# Reshaping an antibody interface against ThiS

The antibody studied here covers a mixed surface on the bacterial sulfur carrier protein ThiS: a hydrophobic patch on the strands, charged residues around its rim and a glycine-rich tail.

Target sequence: MLQILPSALFNNEVVVEIIVNGKKAECGEGKTVCELLSGLCVAPERTVVELRGEILSRELFAETVLCEGDKIEIIRFVGGG

Starting antibody Fv: VH: QVQLVQSGAEVKKPGASVKVSCKASGYTLTDDFVHWVRQAPGQGLEWMGEIFFSDGDTNYNEKFKSRVTMTRDTSTSTVYMELSSLRSEDTAVYYCARAYDLTHFDLWGQGTTVTVSS VL: DIQMTQSPSSLSASVGDRVTITCRASQGIRSFLAWYQQKPGKAPKLLIYSAKKLETGVPSRFSGSGSGTDFTFTISSLQPEDIATYYCQQQYGSPVTFGQGTKLEIK

Co-folded model of the target and the binder:
């Protein structure tokens, strides 16, 4: 739903464009990493996030806001299972 | 203080099994992976597998998969590693380690020496 | 399996020297690299995680760098208490693997 057509922009919705796993995506201004993961149905406790080239601690998911042009890599934990 | 406390040293004969415990002290295991890593005398570190504490889901190194079982007891914040059909090459120090952020082991148990000899 | 190759396997240096240990992964692991110190008879101790982040309480003379396949661990000024074996470790792929270790001795 956050990949709404240009008509959503005409309704004064503010979105930022980010890159998720190498693909462009739109998300609402002020959305956190935690909210992005929730929308992707990904369990935070089994997920590693690399944001702006740095591994982001799980403690910071809820307070880290996505910004225009951010590169985020969402990596499911695969250390054996 | 926060620590992982392991059970004491074991001496076993080939063919037997050993069950090592690892208890969290000073905190409660919840959404943590606990890993088991062993070190044979004079050798490096070898990963054996992991268990997710909250649901007991396990993942074993293929080398040990047929002989290793990891379990946990949520009421005591304790994990267990059992290795069956012991051989002399299983003589090692066995460590438990916590991986809260999934990428590194920030807390290690003191180690449990298991000696397998006839 | 992702193989981790440390270099050198052993080295001897004087107090105050700059010490460098390298670790190479057989395939890309991004920054999913940790460095551990192990003293005789003790469990490994985490020094560096995420390739370059210093664990709380670890002296600032320890540092890490690199990404992808090539990683470096540095002790800027070697101290007597740094006698240990050092291991790199990846947790990007399964199984978790460690380097073979680097034994550091003081001259």
């Amino acid at each position: 739903m956050l990949q709404i057509l240009p008509s959503a922009l005409f309704n004064n919705e503010v979105v930022v464009e980010i890159i998720v796993n190498g693909k462009k995506a739109e998300c609402g201004e002020g959305k956190t990493v935690c909210e992005l993961l929730s929308g992707l149905c990904v369990a935070p406790e089994r997920t590693v996030v690399e944001l702006r080239g740095e591994i982001l601690s799980r403690e910071l998911f809820a307070e880290t806001v996505l910004c225009e042009g951010d590169k985020i890599e969402i990596i499911r934990f695969v250390g054996g299972g | 203080q926060v620590q992982l406390v392991q059970s004491g040293a074991e001496v076993k004969k080939p063919g037997a099994s050993v069950k090592v415990s690892c208890k969290a002290s000073g905190y409660t295991l919840t959404d943590d992976f606990v890993h088991w890593v062993r070190q044979a005398p004079g050798q490096g570190l070898e990963w054996m597998g992991e268990i997710f504490f909250s649901d007991g889901d396990t993942n074993y190194n293929e080398k040990f998969k047929s002989r290793v079982t990891m379990t946990r007891d949520t009421s005591t914040s304790t994990v267990y590693m059992e290795l069956s059909s012991l051989r002399s090459e299983d003589t090692a120090v066995y460590y438990c380690a916590r991986a809260y952020d999934l990428t590194h082991f920030d807390l290690w148990g003191q180690g449990t020496t298991v000696t397998v000899s006839s | 399996d992702i193989q981790m190759t440390q270099s050198p396997s052993s080295l001897s240096a004087s107090v105050g020297d700059r010490v460098t240990i390298t670790c190479r992964a057989s395939q890309g692991i991004r920054s999913f690299l940790a460095w551990y110190q192990q003293k005789p008879g003790k469990a490994p101790k985490l020094l560096i995680y995420s390739a370059k982040k210093l664990e709380t309480g670890v002296p600032s003379r320890f540092s890490g760098s690199g990404s992808g396949t090539d990683f470096t661990f540095t002790i800027s000024s070697l101290q007597p208490e740094d006698i240990a074996t050092y291991y790199c470790q990846q947790q990007y792929g399964s199984p978790v693997t460690f380097g073979q270790g680097t034994k550091l001795e003081i001259k």

The structures and binding outcomes below all come from computation, and none has been checked by experiment.

Each variant is built on the template, the best design so far, and compared with it. Antibody residues are marked heavy or light and numbered sequentially along each chain, rather than by an antibody scheme.

## The tail and the charged rim

Our calculations indicate that heavy p.Asn59Asp / light p.Ser50Asn favors complex formation. In CDR-H2, Asp59 gives up a hydrogen bond to the backbone of target Gly81 but lies against both Gly79 and Gly80. In CDR-L2, Asn50 rests on target Ile55, which serine only grazed, while light Lys53 loses its bond to that residue's backbone. Closer packing may outweigh the lost bonds, and both mutations enter the template.

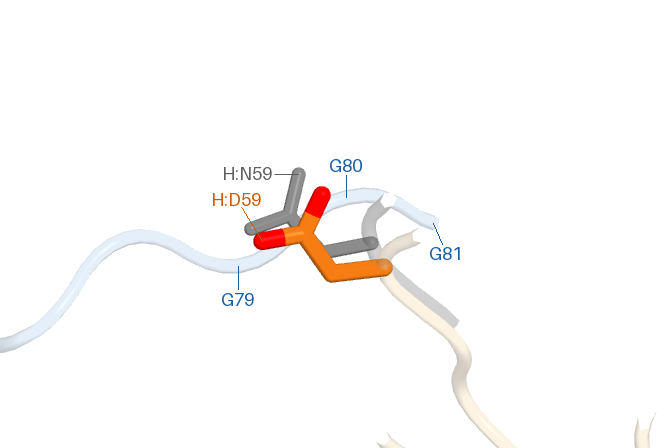
Heavy p.Asn59Asp beside target Gly79, Gly80 and Gly81, with the old side chain in gray, the new one in orange and target residues in blue. Each close-up shows one of several predicted models, with close polar atoms joined by dashes; the text follows the consensus of the predictions, so the two can differ.

Following heavy p.Asp101Tyr / light p.Lys52Leu, the target is predicted to be bound far worse. In the template, Asp101 of CDR-H3 hydrogen-bonds to target Ser57 and the Arg58 backbone, and Lys52 of CDR-L2 forms a salt bridge with target Glu54. The variant cannot be placed reliably on the target. Removing both charged partners is a plausible cause, and the template stays.

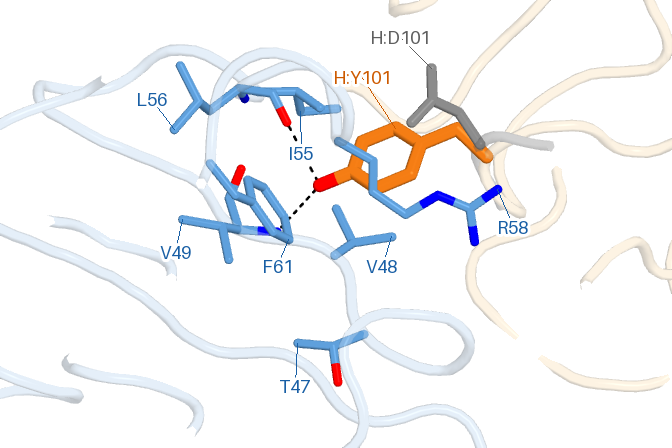
Heavy p.Asp101Tyr among target residues including Val48, Ile55 and Arg58.

Our model estimates that heavy p.Asp31Asn / p.Phe52Tyr / p.Thr58Ala diminishes binding. Asn31 in CDR-H1 keeps the aspartate's contacts and removes a negative charge near target Glu45, which looks helpful. In CDR-H2, however, Tyr52 retains target Arg46 but loses Glu45, and Ala58 no longer makes a backbone hydrogen bond with target Gly81. These losses may dominate, and none of the mutations is kept.

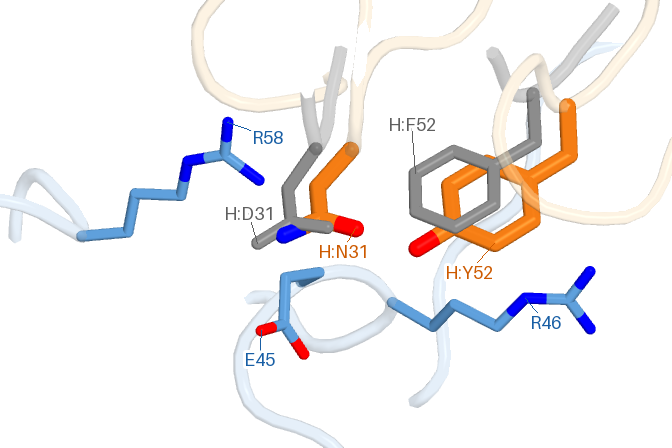
Heavy p.Asp31Asn / p.Phe52Tyr with target Glu45, Arg46 and Arg58.

## The hydrophobic patch and its borders

In our computational screen, heavy p.Leu102Lys / p.Thr103Ile is predicted to weaken binding sharply. In the template's CDR-H3, Leu102 nestles against target Arg46, Thr47, Val48 and Phe77, with Thr103 also on Val48. The variant yields no dependable complex and is dropped. Lysine would bring a positive charge to a partly hydrophobic site beside an arginine, although the bulkier Ile103 could also contribute.

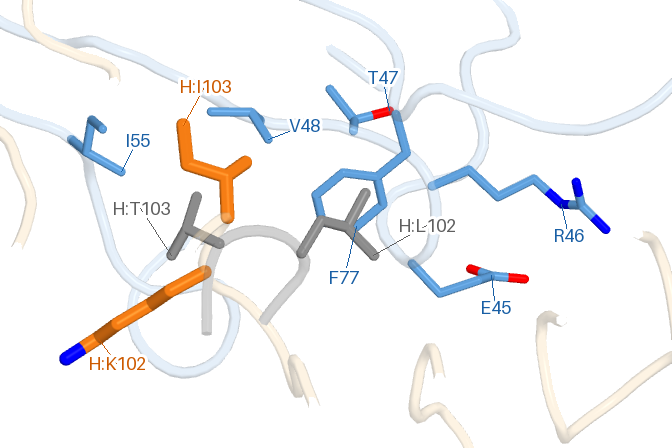
Heavy p.Leu102Lys / p.Thr103Ile near target Arg46, Thr47, Val48 and Phe77.

The computed effect of heavy p.Tyr100Trp / light p.Phe32Asp / p.Asn50Lys on binding is strongly negative. In the template, heavy Tyr100 lies against target Arg58 and hydrogen-bonds to it. Light Phe32, in CDR-L1, covers target Val48, Ile55, Ile75 and Phe77, and light Asn50 touches Ile55. No trustworthy arrangement emerges for the variant, so it is set aside. Burying charges against this greasy surface is probably costly, but the tryptophan may share the blame.

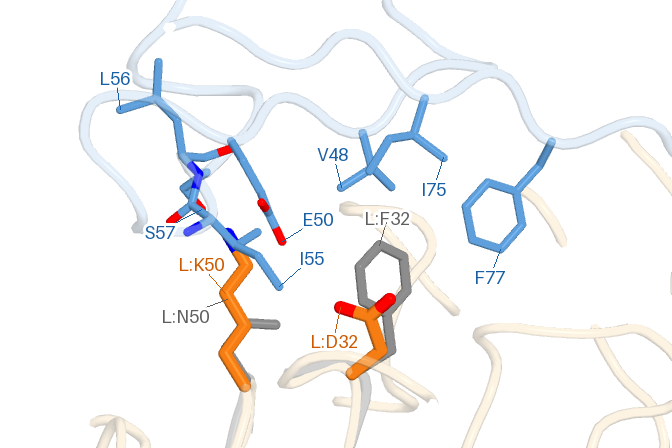
Light p.Phe32Asp / p.Asn50Lys, laid onto the template's pose, near target Val48, Ile55, Ile75 and Phe77.

Our calculations indicate that light p.Phe32Ile / p.Lys52His favors complex formation. Ile32 remains hydrophobic but now reaches only target Ile55, and His52 replaces the salt bridge to target Glu54 with a hydrogen bond. Heavy Asp101 also loses its bond to target Ser57. The contacts do not explain the gain, but they suggest that neither the phenyl ring nor the salt bridge is essential. Both mutations join the template.

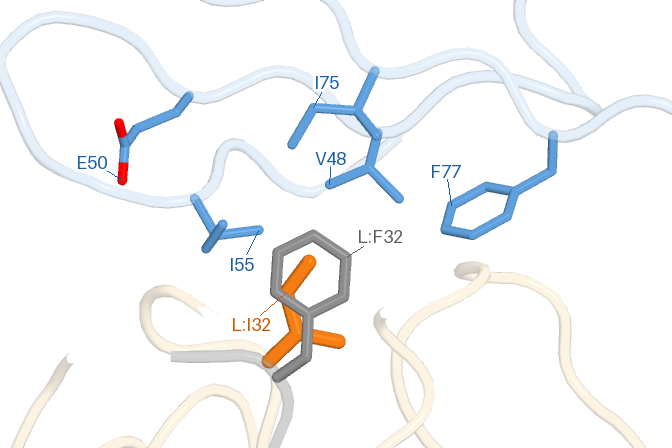
Light p.Phe32Ile facing target Val48, Ile55, Ile75 and Phe77.

Following heavy p.Thr58Ala / light p.Asn50Ile, the target is expected to be bound worse than by the template. Ile50 sits on target Ile55 just as asparagine does, while Ala58 loses the backbone hydrogen bonding to target Gly80 and Gly81. Threonine may help hold its strand in position for the tail, although the alanine is not tested alone. The template is unchanged.

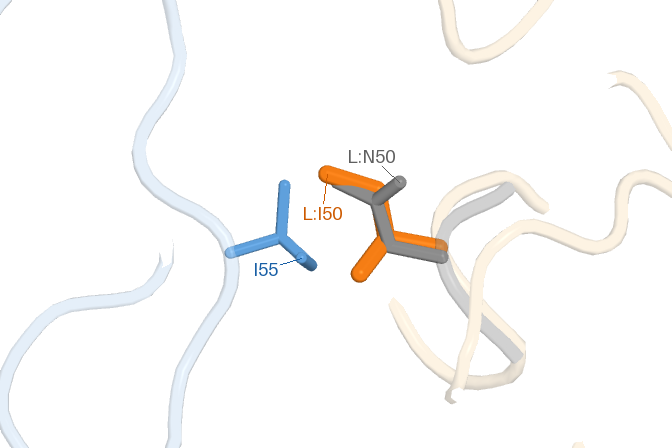
Light p.Asn50Ile next to target Ile55.

## The loops around the target's arginines

Our model estimates that heavy p.Phe52Trp / p.Leu102His / light p.Ser31Leu boosts binding. Heavy Trp52 keeps the aromatic contact with target Glu45 and Arg46. Heavy His102 stays against Arg46 and trades leucine's other packing for hydrogen bonds to the target's Glu45 backbone and Arg58. Light Leu31 settles onto target Ile55, which serine scarcely reached.

The antibody also shifts, restoring the bond from heavy Asp101 to target Ser57 and bringing light Arg30 against target Glu73. The gain may belong to this whole rearrangement, and all three mutations are carried forward.

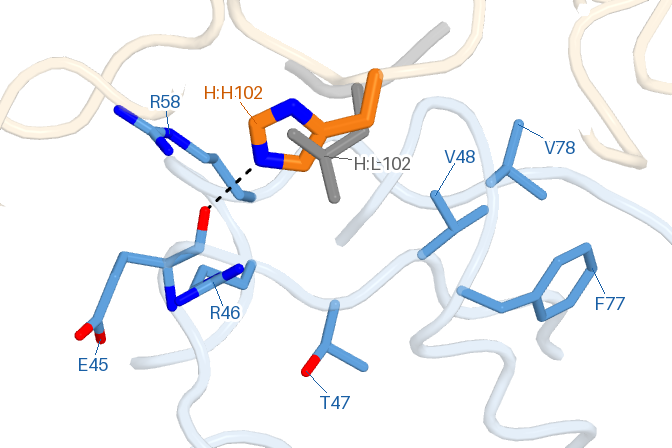
Heavy p.Leu102His with target residues including Glu45, Arg46, Arg58 and Phe77.

In our computational screen, heavy p.Phe105Tyr is predicted to leave binding essentially unchanged. Neither ring makes lasting contact with the target from this CDR-H3 position, so the added hydroxyl presumably finds no partner there. The template keeps phenylalanine.

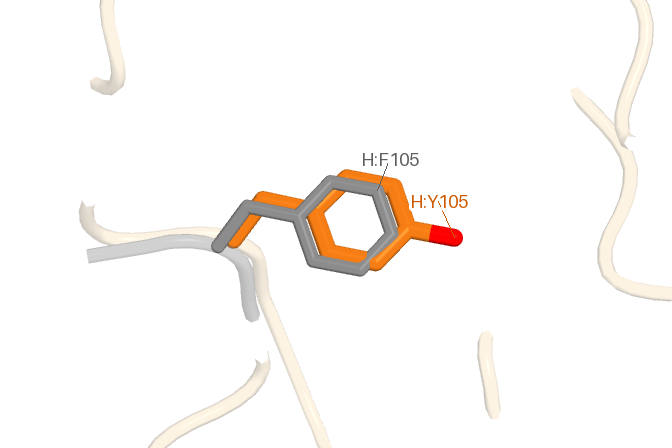
Heavy p.Phe105Tyr, with no target residue close enough to be drawn.

The predicted effect of heavy p.Asp101Thr / light p.Gly93Leu on binding is negative. Heavy Thr101 still touches target Ser57 but loses the hydrogen bonds to Ser57 and the Arg58 backbone, and heavy His102 leaves target Arg46. In CDR-L3, Leu93 gains contact with target Val78 and Gly80, and Gln91 with Phe77. The added packing apparently does not compensate, and the variant is discarded.

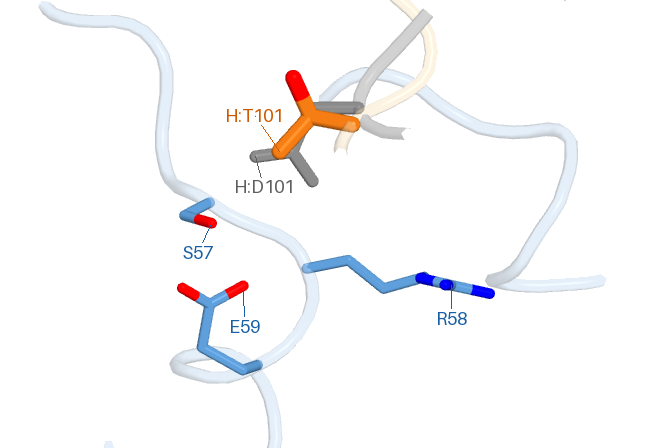
Heavy p.Asp101Thr beside target Ser57, Arg58 and Glu59.

Our calculations indicate that heavy p.Asp101His disfavors complex formation. Histidine loses the aspartate's hydrogen bonds and only brushes target Val48, Ser57 and Glu59. New contacts from heavy Asp59 to target Gly79 and from heavy Tyr100 to target Glu59 do not offset this. The mutation isolates position 101, where a small carboxylate probably suits the exposed backbone NH at the start of the target's helix. Aspartate stays.

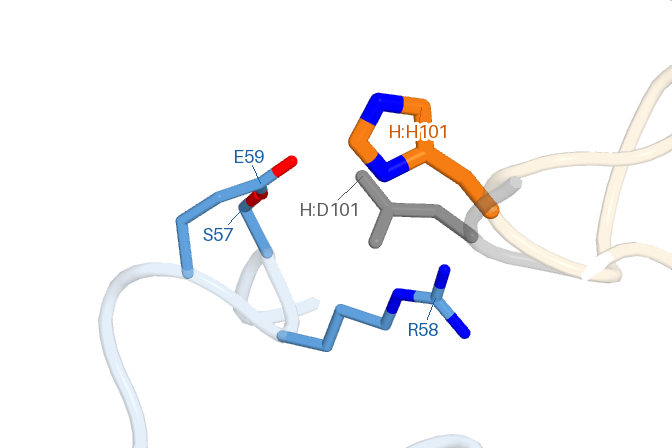
Heavy p.Asp101His beside target Ser57, Arg58 and Glu59.

Following heavy p.Asp101Pro / light p.Tyr92Arg, the target is predicted to be bound far worse. Proline cannot reproduce the aspartate's hydrogen bonds, and neighboring heavy Tyr100 loses both its packing and its backbone bond with target Arg58. Light Arg92 touches target Ile75 as tyrosine does, but brings a charge to a hydrophobic residue. Both changes could hurt, and neither is retained.

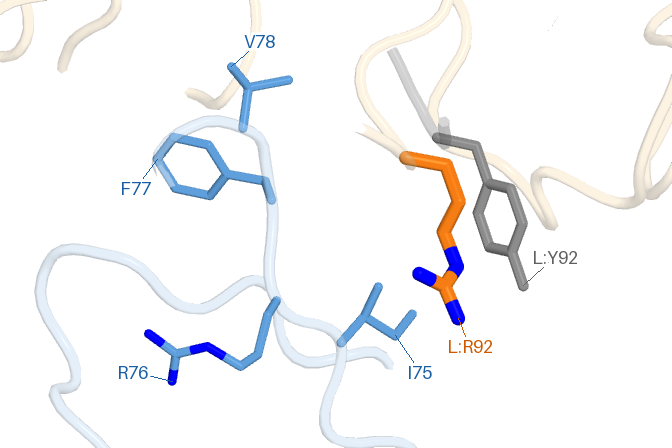
Light p.Tyr92Arg near target Ile75, Arg76, Phe77 and Val78.

Our model estimates that heavy p.Asp31Ser / light p.Asn50Ser leaves binding about the same. Heavy Ser31 loses target Glu45 but keeps its backbone bond to Arg58, and light Ser50 still meets target Ile55. Heavy Asp101 loses its contacts with target Ser57 and Arg58, while heavy Glu50 gains target Phe77 and light Lys53 bonds to the Ile55 backbone. These changes may cancel, a reminder that one lost interaction need not decide an outcome. The template stays.

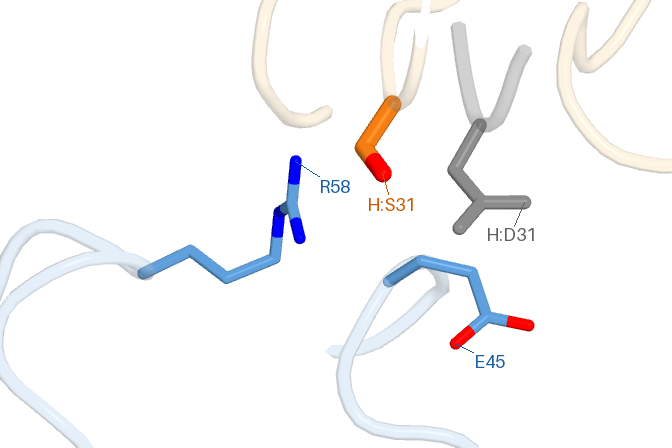
Heavy p.Asp31Ser with target Glu45 and Arg58.

In our computational screen, heavy p.Phe33Trp is predicted to strengthen binding. At this CDR-H1 position, phenylalanine only skims target Arg46. Tryptophan lies against both Glu45 and Arg46 and hydrogen-bonds to the Glu45 backbone, although heavy His102 loses Arg46. The indole likely suits this loop because it combines a broad face with an NH donor. This variant becomes the template.

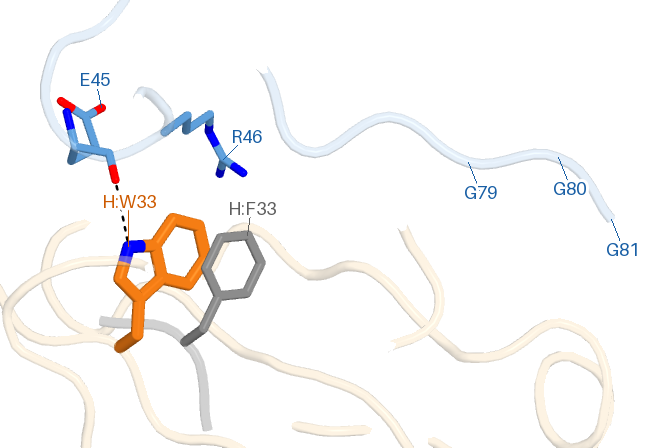
Heavy p.Phe33Trp with target Glu45, Arg46 and the Gly79 to Gly81 tail.

## The strand surface under the light chain

The computed effect of light p.Gln91Leu on binding is neutral. In CDR-L3, leucine rests on target Phe77, which glutamine hardly touches. Other antibody residues already cover that ring, so another contact may add little. Glutamine is retained.

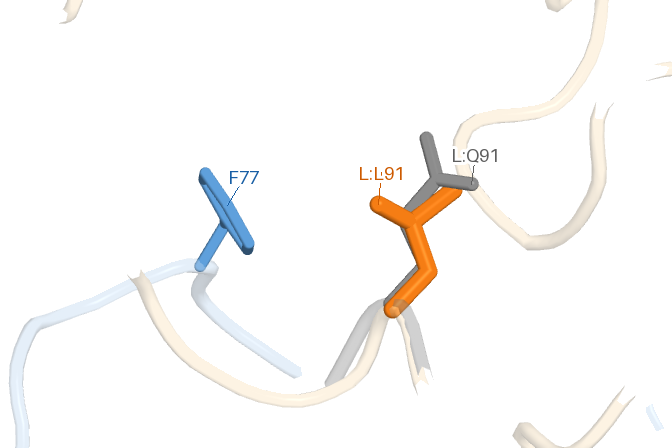
Light p.Gln91Leu next to target Phe77.

Our calculations indicate that heavy p.His102Pro / light p.Arg30Lys / p.Leu31Phe strongly disfavors complex formation. Heavy Pro102 touches target Arg46 instead of Phe77. Light Lys30 keeps target Ile75 but loses arginine's salt bridges to Glu50 and Glu73, while light Phe31 stays on target Ile55. Heavy Trp47 and light Ser94 also leave target Phe77, and light Ile32 leaves Ile75. Heavy Asp59 gains target Gly80, but the hold on the strands appears broadly loosened, and the variant is dropped.

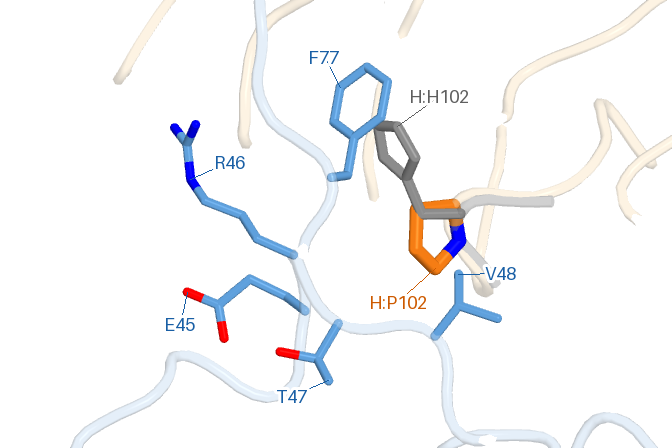
Heavy p.His102Pro near target Arg46, Val48 and Phe77.

Following light p.Arg30Lys / p.Gly93Leu, the target is expected to be bound worse than by the template. Lys30 again touches target Ile75 without bridging to Glu50 or Glu73, and Leu93 adds contact with target Val78. Arginine's broad guanidinium group probably spans the glutamates better than lysine's amine can. Leu93 also appears in an earlier unfavorable variant, however, so either mutation could be responsible. The template stands.

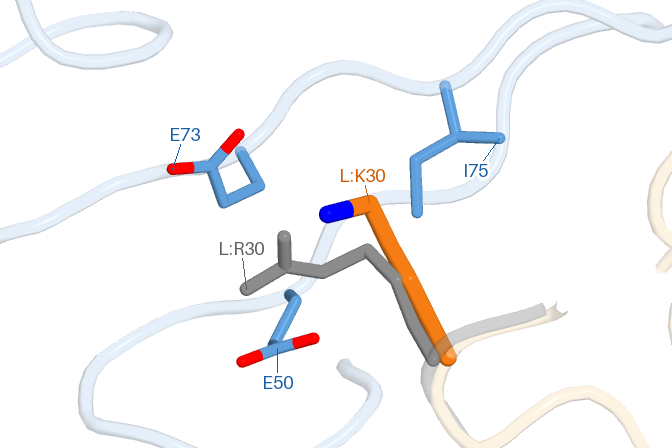
Light p.Arg30Lys with target Glu50, Glu73 and Ile75.

## What the ThiS surface asks of a binder

The best design carries heavy p.Phe33Trp / p.Phe52Trp / p.Asn59Asp / p.Leu102His and light p.Ser31Leu / p.Phe32Ile / p.Ser50Asn / p.Lys52His. Its interface is modelled with confidence, and its predicted binding is far better than that of the starting antibody.

Final antibody Fv: VH: QVQLVQSGAEVKKPGASVKVSCKASGYTLTDDWVHWVRQAPGQGLEWMGEIWFSDGDTDYNEKFKSRVTMTRDTSTSTVYMELSSLRSEDTAVYYCARAYDHTHFDLWGQGTTVTVSS VL: DIQMTQSPSSLSASVGDRVTITCRASQGIRLILAWYQQKPGKAPKLLIYNAHKLETGVPSRFSGSGSGTDFTFTISSLQPEDIATYYCQQQYGSPVTFGQGTKLEIK

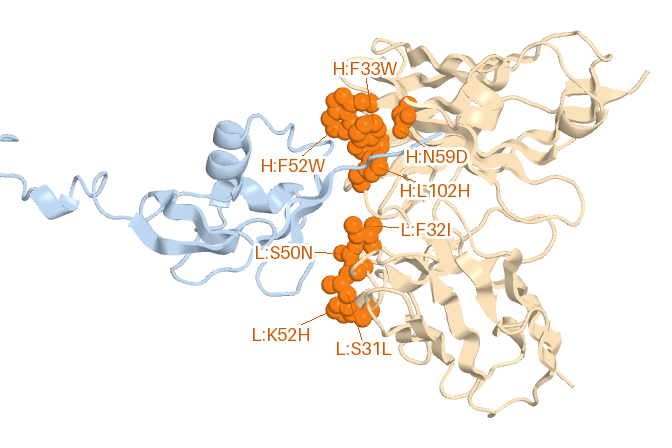
The whole final complex, with the target in pale blue, the antibody in pale orange and side chains that differ from the start as orange spheres.

The predictions favor uncharged cover for the target's Val48, Ile55, Ile75 and Phe77. Light Leu31, Ile32, Tyr92 and Val96 supply it, along with heavy Trp47, His102 and Thr103.

Around the rim, they favor well-matched partners. The clearest cases, each tested by a single mutation, are tryptophan at heavy 33 for the target's Glu45 and Arg46 loop, and aspartate at heavy 101 for target Ser57 and Arg58. The best design also pairs heavy Trp52 with target Glu45, heavy Asp57 with Arg46, heavy Tyr100 with Arg58, light Arg30 with Glu50 and Glu73, and light His52 with Glu54.

On evidence from combined mutations, the predictions argue against new charges on the hydrophobic patch, proline at heavy 101 or 102, alanine at heavy 58, lysine at light 30 and leucine at light 93. Extra packing is not enough in itself: the computed results favor adding it while keeping the polar partners along the rim.